# Designing a minibinder against a DUF2442 protein

The target is a bacterial DUF2442 domain-containing protein.

Target sequence: MNWKEWDIISQNEQFWTSYEEKGILKAEYIKDYILELWFEDDYDVSIYELDFSPLLIDDDPGSVFLFLKNKEYFKNVKANHALIWDRPNENVSVDIAPECIRYYCEKYGKVIKEKSKKIITVQYK

Starting binder: MSVIEQARAILDNPELDDGERYKRIMRILKTQPLSKEQKKQVAQTYMKYREDNGFVGSHFFPMFL

All structures and binding effects here are computed, and only experiments could confirm them.

1. What happens on changing the binder's methionine 63 to alanine, in a loop near its C-terminus? Result: The mutant is a better predicted binder and becomes the incumbent, the design that later replacements build on. Met63 has no lasting contact, whereas Ala63 rests against target Gln11 and Glu13 and forms a backbone hydrogen bond with Ser10. The small side chain probably lets the loop settle closer, although binder Lys30 loses its salt bridge to target Glu99.

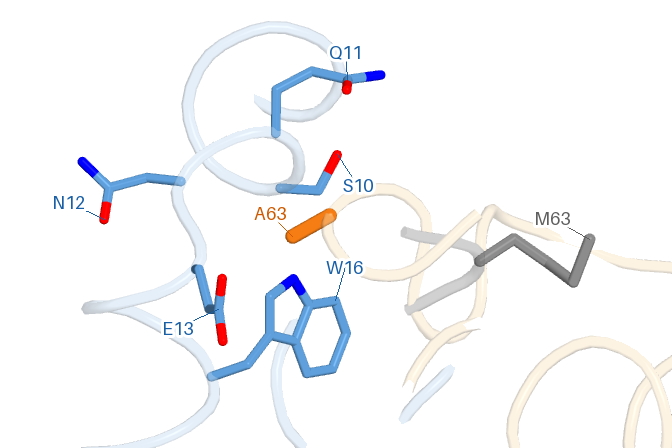
Methionine 63 (gray) to alanine (orange) near target Ser10, Gln11 and Glu13 (blue), with the old binder laid onto the new pose. In every panel, a dashed line is a polar contact in that particular model; the discussion ignores those that don't recur across predictions.

2. How does proline 62 to glutamate, next door in that loop, fare? Result: Predicted binding is about the same, so the incumbent stays. Pro62 lies against target Ser10 and Trp16. Glu62 keeps Ser10 but trades Trp16 for packing and a hydrogen bond with Trp6, an exchange that may roughly balance.

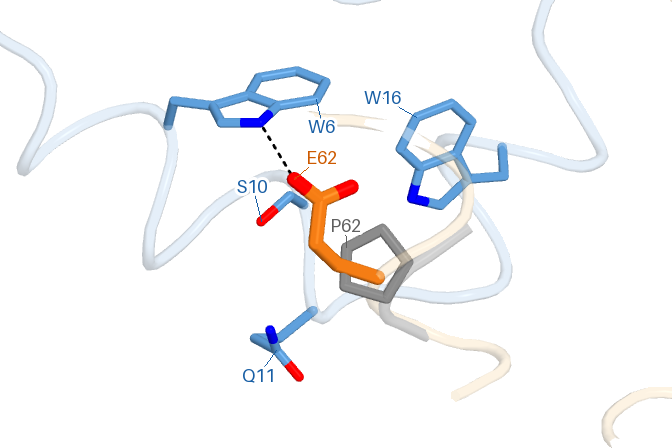
Proline 62 to glutamate, with target Trp6, Ser10 and Trp16.

3. What does methionine 26 to leucine do in the binder's second helix? Result: The mutant ties in silico and is set aside. Met26 packs against target Trp16, while the shorter, branched leucine only grazes Trp16, Glu21 and Glu99. That packing therefore seems to contribute little.

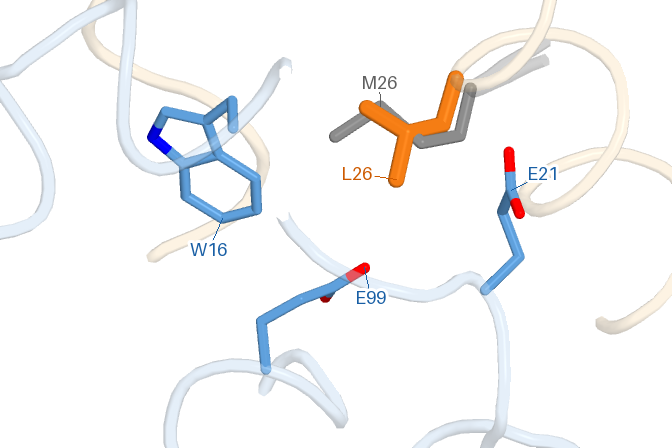
Methionine 26 to leucine, beside target Trp16, Glu21 and Glu99.

4. What follows from changing phenylalanine 61 to glutamine in the binder's terminal loop? Result: The mutant underperforms in silico and is dropped. Phe61 only brushes target Trp16, and Gln61 finds no steady partner. Elsewhere, binder Val56 loses its backbone hydrogen bond to target Asp95 and binder Ala63 leaves target Glu13, though binder His59 and Phe60 gain contacts. The ring may help shape the loop, a role its direct contacts would not reveal.

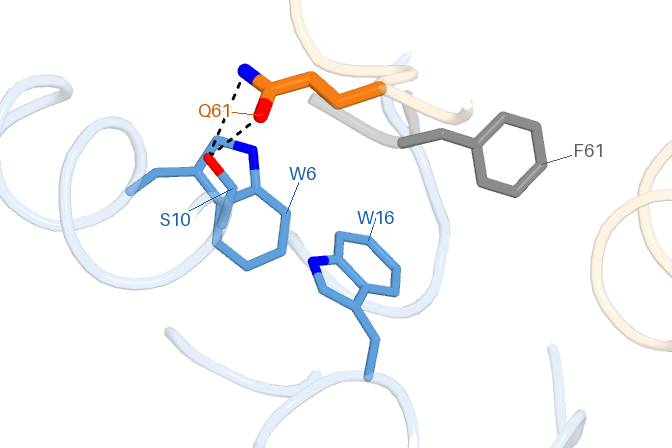
Phenylalanine 61 to glutamine, with target Trp6, Ser10 and Trp16.

5. And phenylalanine 64 to methionine, farther along the loop? Result: By the model, this mutant is less likely to bind, so Phe64 stays. The ring touches target Glu13 and Trp16, whereas methionine reaches only Trp16. Binder Ala63 also loses Glu13, and binder Val56 loses its packing with target Val64 and its backbone bond to Asp95. A broad, rigid ring may anchor this stretch better than a flexible chain.

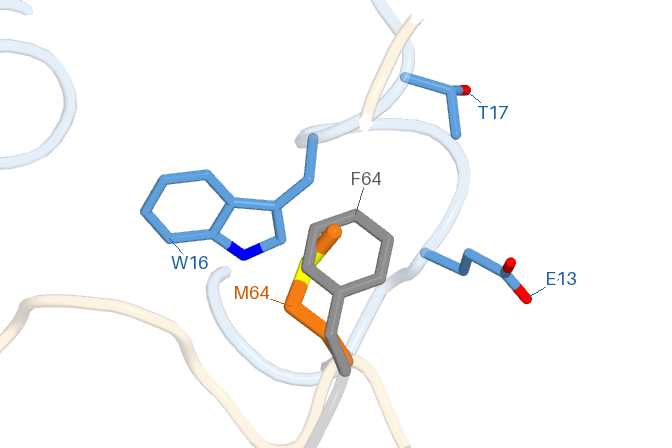
Phenylalanine 64 to methionine, near target Glu13, Trp16 and Thr17.

6. What comes of pairing phenylalanine 55 to leucine, in the binder's strand, with histidine 59 to phenylalanine, in the loop? Result: The pair performs about like the incumbent in silico, and neither is kept. Leu55 retains only a trace of the packing on target Ser93. His59 touches target Trp6 and hydrogen-bonds to Asp7, while the nonpolar Phe59 lies against Ala82, Asp95 and Ala97. New hydrogen bonds from binder Asp17 and Ser58 may offset the losses.

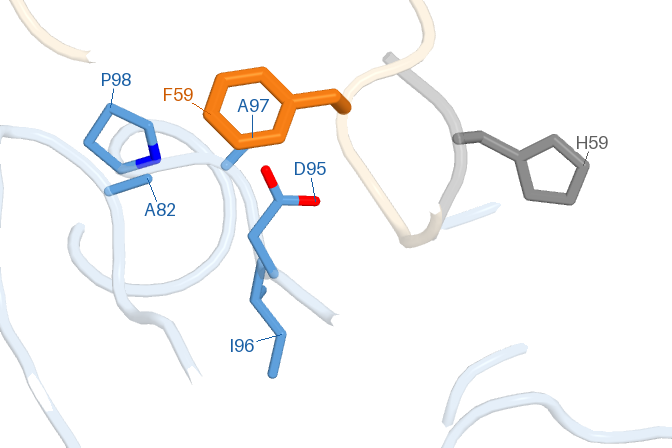
Histidine 59 to phenylalanine near target Ala82, Asp95 and Ala97, with the old binder laid onto the new pose.

7. How does the binder respond to serine 58 to methionine, just past its strand? Result: It is about as likely to bind, by the model, and Ser58 remains. Methionine gives up serine's hydrogen bond to target Trp6 and its contact with Ile96, but still touches Trp3 and Phe65 and keeps the backbone bond to Asp95. Those aromatic neighbors plausibly suit a greasy chain well enough to compensate.

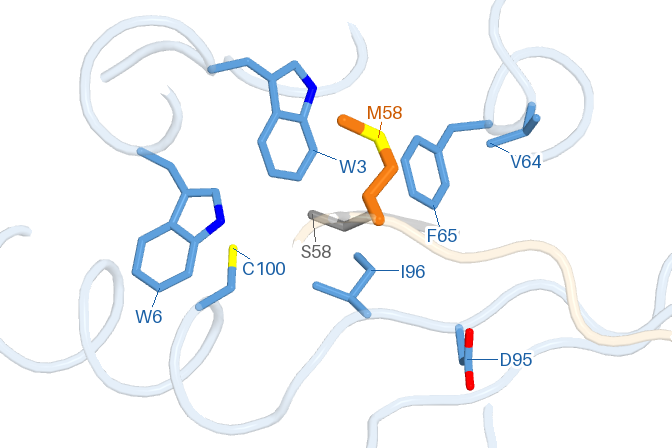
Serine 58 to methionine, among target Trp3, Trp6, Phe65 and Asp95.

8. What if serine 58 to methionine comes together with phenylalanine 61 to histidine? Result: Predicted binding is again level, and the incumbent stands. Met58 touches target Trp3 and Phe65, this time without the backbone bond to Asp95. His61 sits more fully against target Trp16 than Phe61 does. Set beside the glutamine mutant, this hints that position 61 prefers a ring, though histidine is not tested alone.

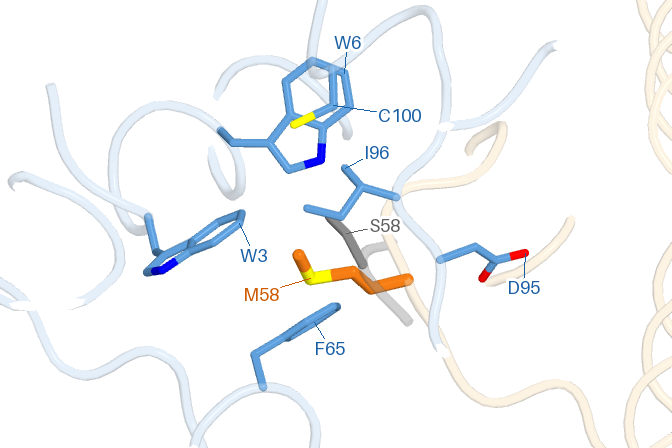
Serine 58 to methionine in the double mutant, with target Trp3, Phe65 and Asp95.

9. What is the effect of glycine 57 to tyrosine, within the binder's strand? Result: This is a poorer predicted binder, and glycine stays. Gly57 skims target Val64, Phe65 and Asp95, and tyrosine, for all its size, only skims Val64 and Asp95. Despite gains elsewhere, binder Val56 loses its backbone bond to Asp95, binder Phe60 leaves that residue too, and binder Pro62 leaves target Trp16. The added bulk may push the strand out of position.

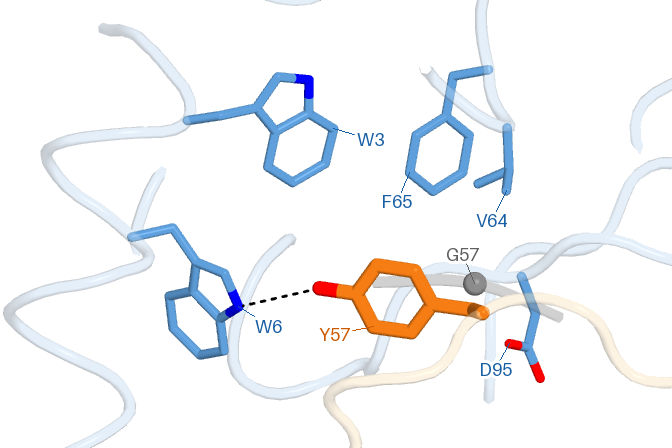
Glycine 57 to tyrosine, beside target Val64, Phe65 and Asp95.

10. Where does phenylalanine 60 to isoleucine, in the loop, leave the binder? Result: The mutant roughly matches the incumbent in silico and is not adopted. Phe60 covers target Asp95, Ile96 and Ala97, whereas Ile60 makes only glancing contact with Trp16, Asp95 and Ala97. Binder Arg27 also loses its salt bridge to target Glu21. The contacts do not explain why these losses are tolerated.

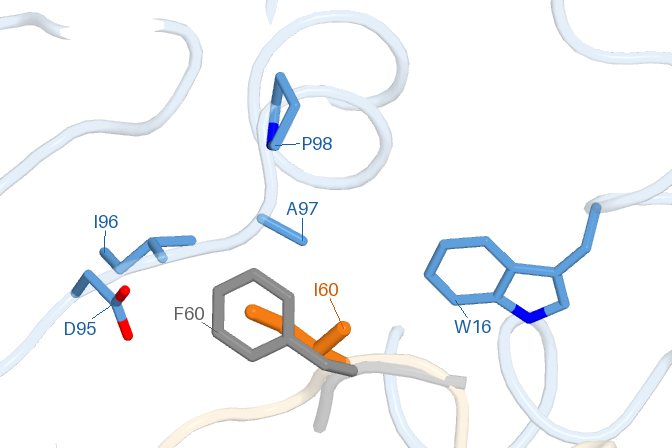
Phenylalanine 60 to isoleucine, with target Asp95, Ile96 and Ala97.

11. How do methionine 26 to leucine, in the second helix, and valine 56 to proline, in the strand, fare together? Result: The mutant is a far poorer predicted binder and is discarded. Val56 nestles against target Val64, Val92 and Val94 and pairs its backbone with Ser93 and Asp95. Pro56 keeps only the Val92 contact, and binder Lys23 loses its salt bridge to target Glu40. Leu26 again makes only faint contact and is neutral alone, which points to proline: it lacks the backbone NH used in strand pairing.

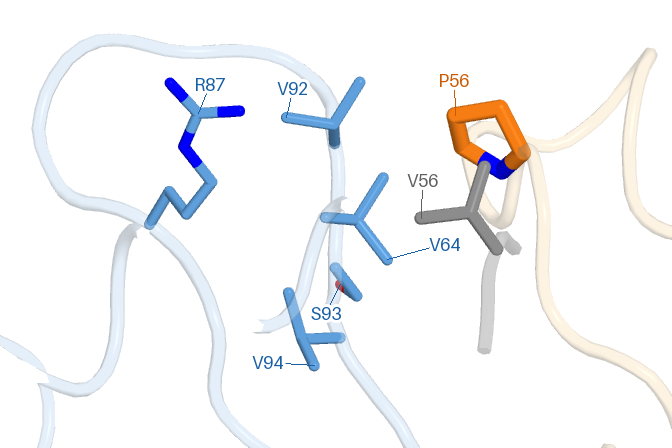
Valine 56 to proline, facing target Val64, Val92, Ser93 and Val94.

12. What about lysine 30 to arginine, in the second helix, with histidine 59 to proline, in the loop? Result: The mutant outperforms the incumbent in silico, and both replacements carry forward. Lys30 touches target Thr17 and hydrogen-bonds to the backbone of Tyr19. Arg30, with its broad guanidinium group, bonds to the backbones of Trp16, Tyr19 and Glu20 and forms a salt bridge with Glu99. Pro59 keeps the contact with target Trp6, loses the bond to Asp7, and may stiffen the loop as binder Ser58 gains a bond to the backbone of target Ala97. Neither replacement can be credited separately.

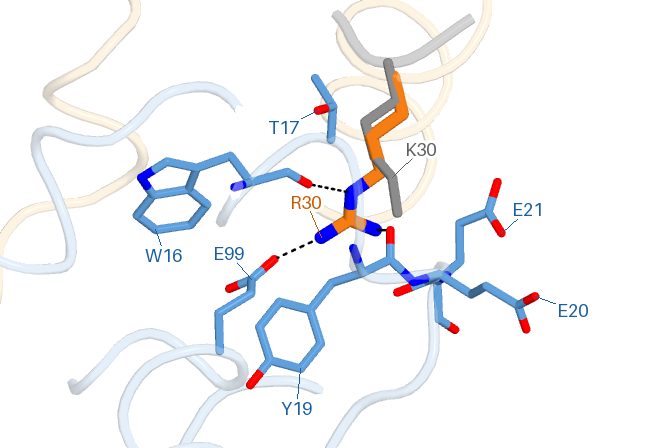
Lysine 30 to arginine, with target Trp16, Tyr19, Glu20 and Glu99.

13. What does the loop replacement proline 62 to tyrosine do to this new incumbent? Result: Predicted binding hardly moves, so Pro62 remains. Both side chains touch target Ser10 and Gln11, but tyrosine misses Trp16. As with glutamate earlier, the position seems tolerant of quite different chemistry.

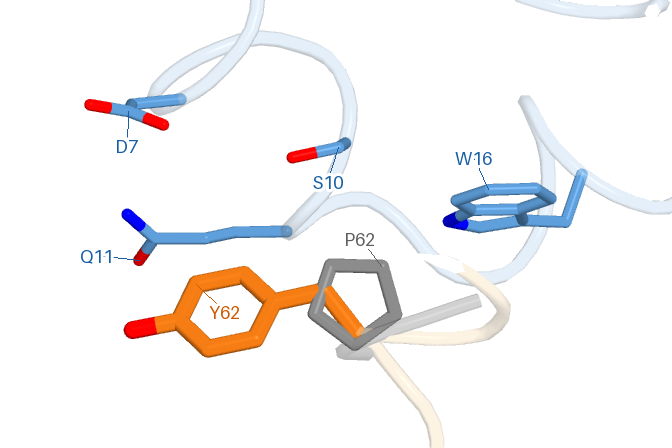
Proline 62 to tyrosine, near target Ser10, Gln11 and Trp16.

14. How does valine 56 to isoleucine, in the strand, combine with alanine 63 to glutamate, in the loop? Result: The model makes this mutant less likely to bind, and neither replacement is kept. Ile56 preserves valine's backbone bonds and its packing with target Val64 and Val94, losing Val92. Glu63 loses alanine's hold on target Ser10, Gln11 and Glu13, and its loop neighbors shed contacts too. A long, acidic side chain near Glu13 is the likelier cause, though it is not isolated.

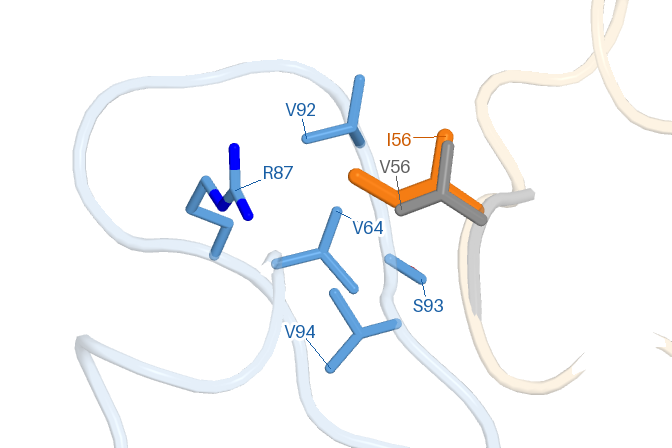
Valine 56 to isoleucine, facing target Val64, Val92 and Val94.

15. What happens with phenylalanine 60 to methionine in the loop? Result: A better predicted binder emerges and becomes the incumbent. Met60 keeps the ring's contacts with target Asp95 and Ala97 but not Ile96. Binder Lys39 and Ala63 gain packing with target Glu13 and Asn12, respectively, while binder Arg30 and Ser58 give up some contact. A flexible chain may let the loop seat more comfortably, but these mixed changes offer no clear explanation.

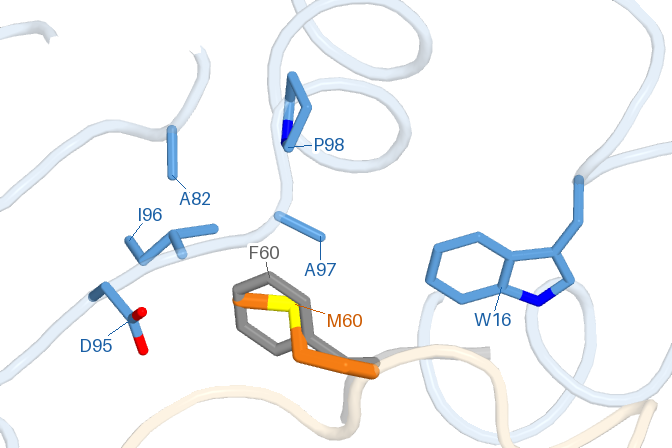
Phenylalanine 60 to methionine, with target Asp95, Ile96 and Ala97.

16. And serine 58 to phenylalanine, at the start of the loop? Result: The mutant underperforms in silico, so serine stays. Ser58 touches target Ile96 and hydrogen-bonds to the backbones of Asp95 and Ala97. Phe58 exchanges all this for packing against Trp3 and Trp6, and binder Met60 loses target Asp95. Since methionine is tolerated here in an earlier incumbent, even without the Asp95 bond, the ring's rigid bulk may be the problem.

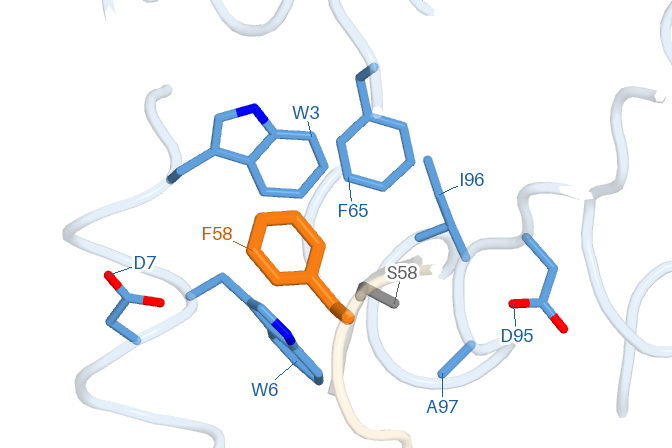
Serine 58 to phenylalanine, among target Trp3, Trp6, Asp95 and Ala97.

The best design overall is mutant 15, a far better predicted binder than the start, with a confidently modelled interface. It carries lysine 30 to arginine, histidine 59 to proline, phenylalanine 60 to methionine and methionine 63 to alanine.

Final binder: MSVIEQARAILDNPELDDGERYKRIMRILRTQPLSKEQKKQVAQTYMKYREDNGFVGSPMFPAFL

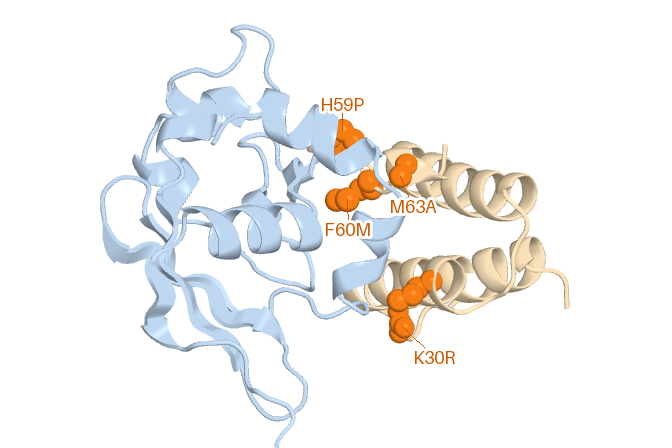
The final complex, with the target pale blue, the binder pale orange and the side chains that differ from the start as orange spheres.

The predictions favor a binder that pairs its backbone with the target's strand at Ser93 and Asp95. Binder Val56 is central, offering both hydrogen bonds and a compact hydrophobic side chain for target Val64, Val92 and Val94. Every mutant that loses its bond to Asp95 is a poorer predicted binder. Beside it, the model favors glycine at 57 and serine at 58, where methionine is also tolerated.

In the binder's loop, the predictions favor methionine at 60 against target Asp95 and Ala97, rings at 61 and 64 against target Trp16, and a small alanine at 63 beside target Ser10. Binder positions 26 and 62 accept the alternatives tried.

Positive binder side chains meet the target's acids in the final model: Lys23 pairs with Glu40, Arg27 and Arg30 with Glu21, Lys39 with Glu13, and Arg50 with Asp95. Of these, only position 30 is varied, and its arginine is favored in combination with Pro59.

The predictions argue most strongly against proline at binder position 56. They also disfavor bulky aromatics at 57 or 58, removing the rings at 61 or 64, and probably any long or acidic side chain at 63.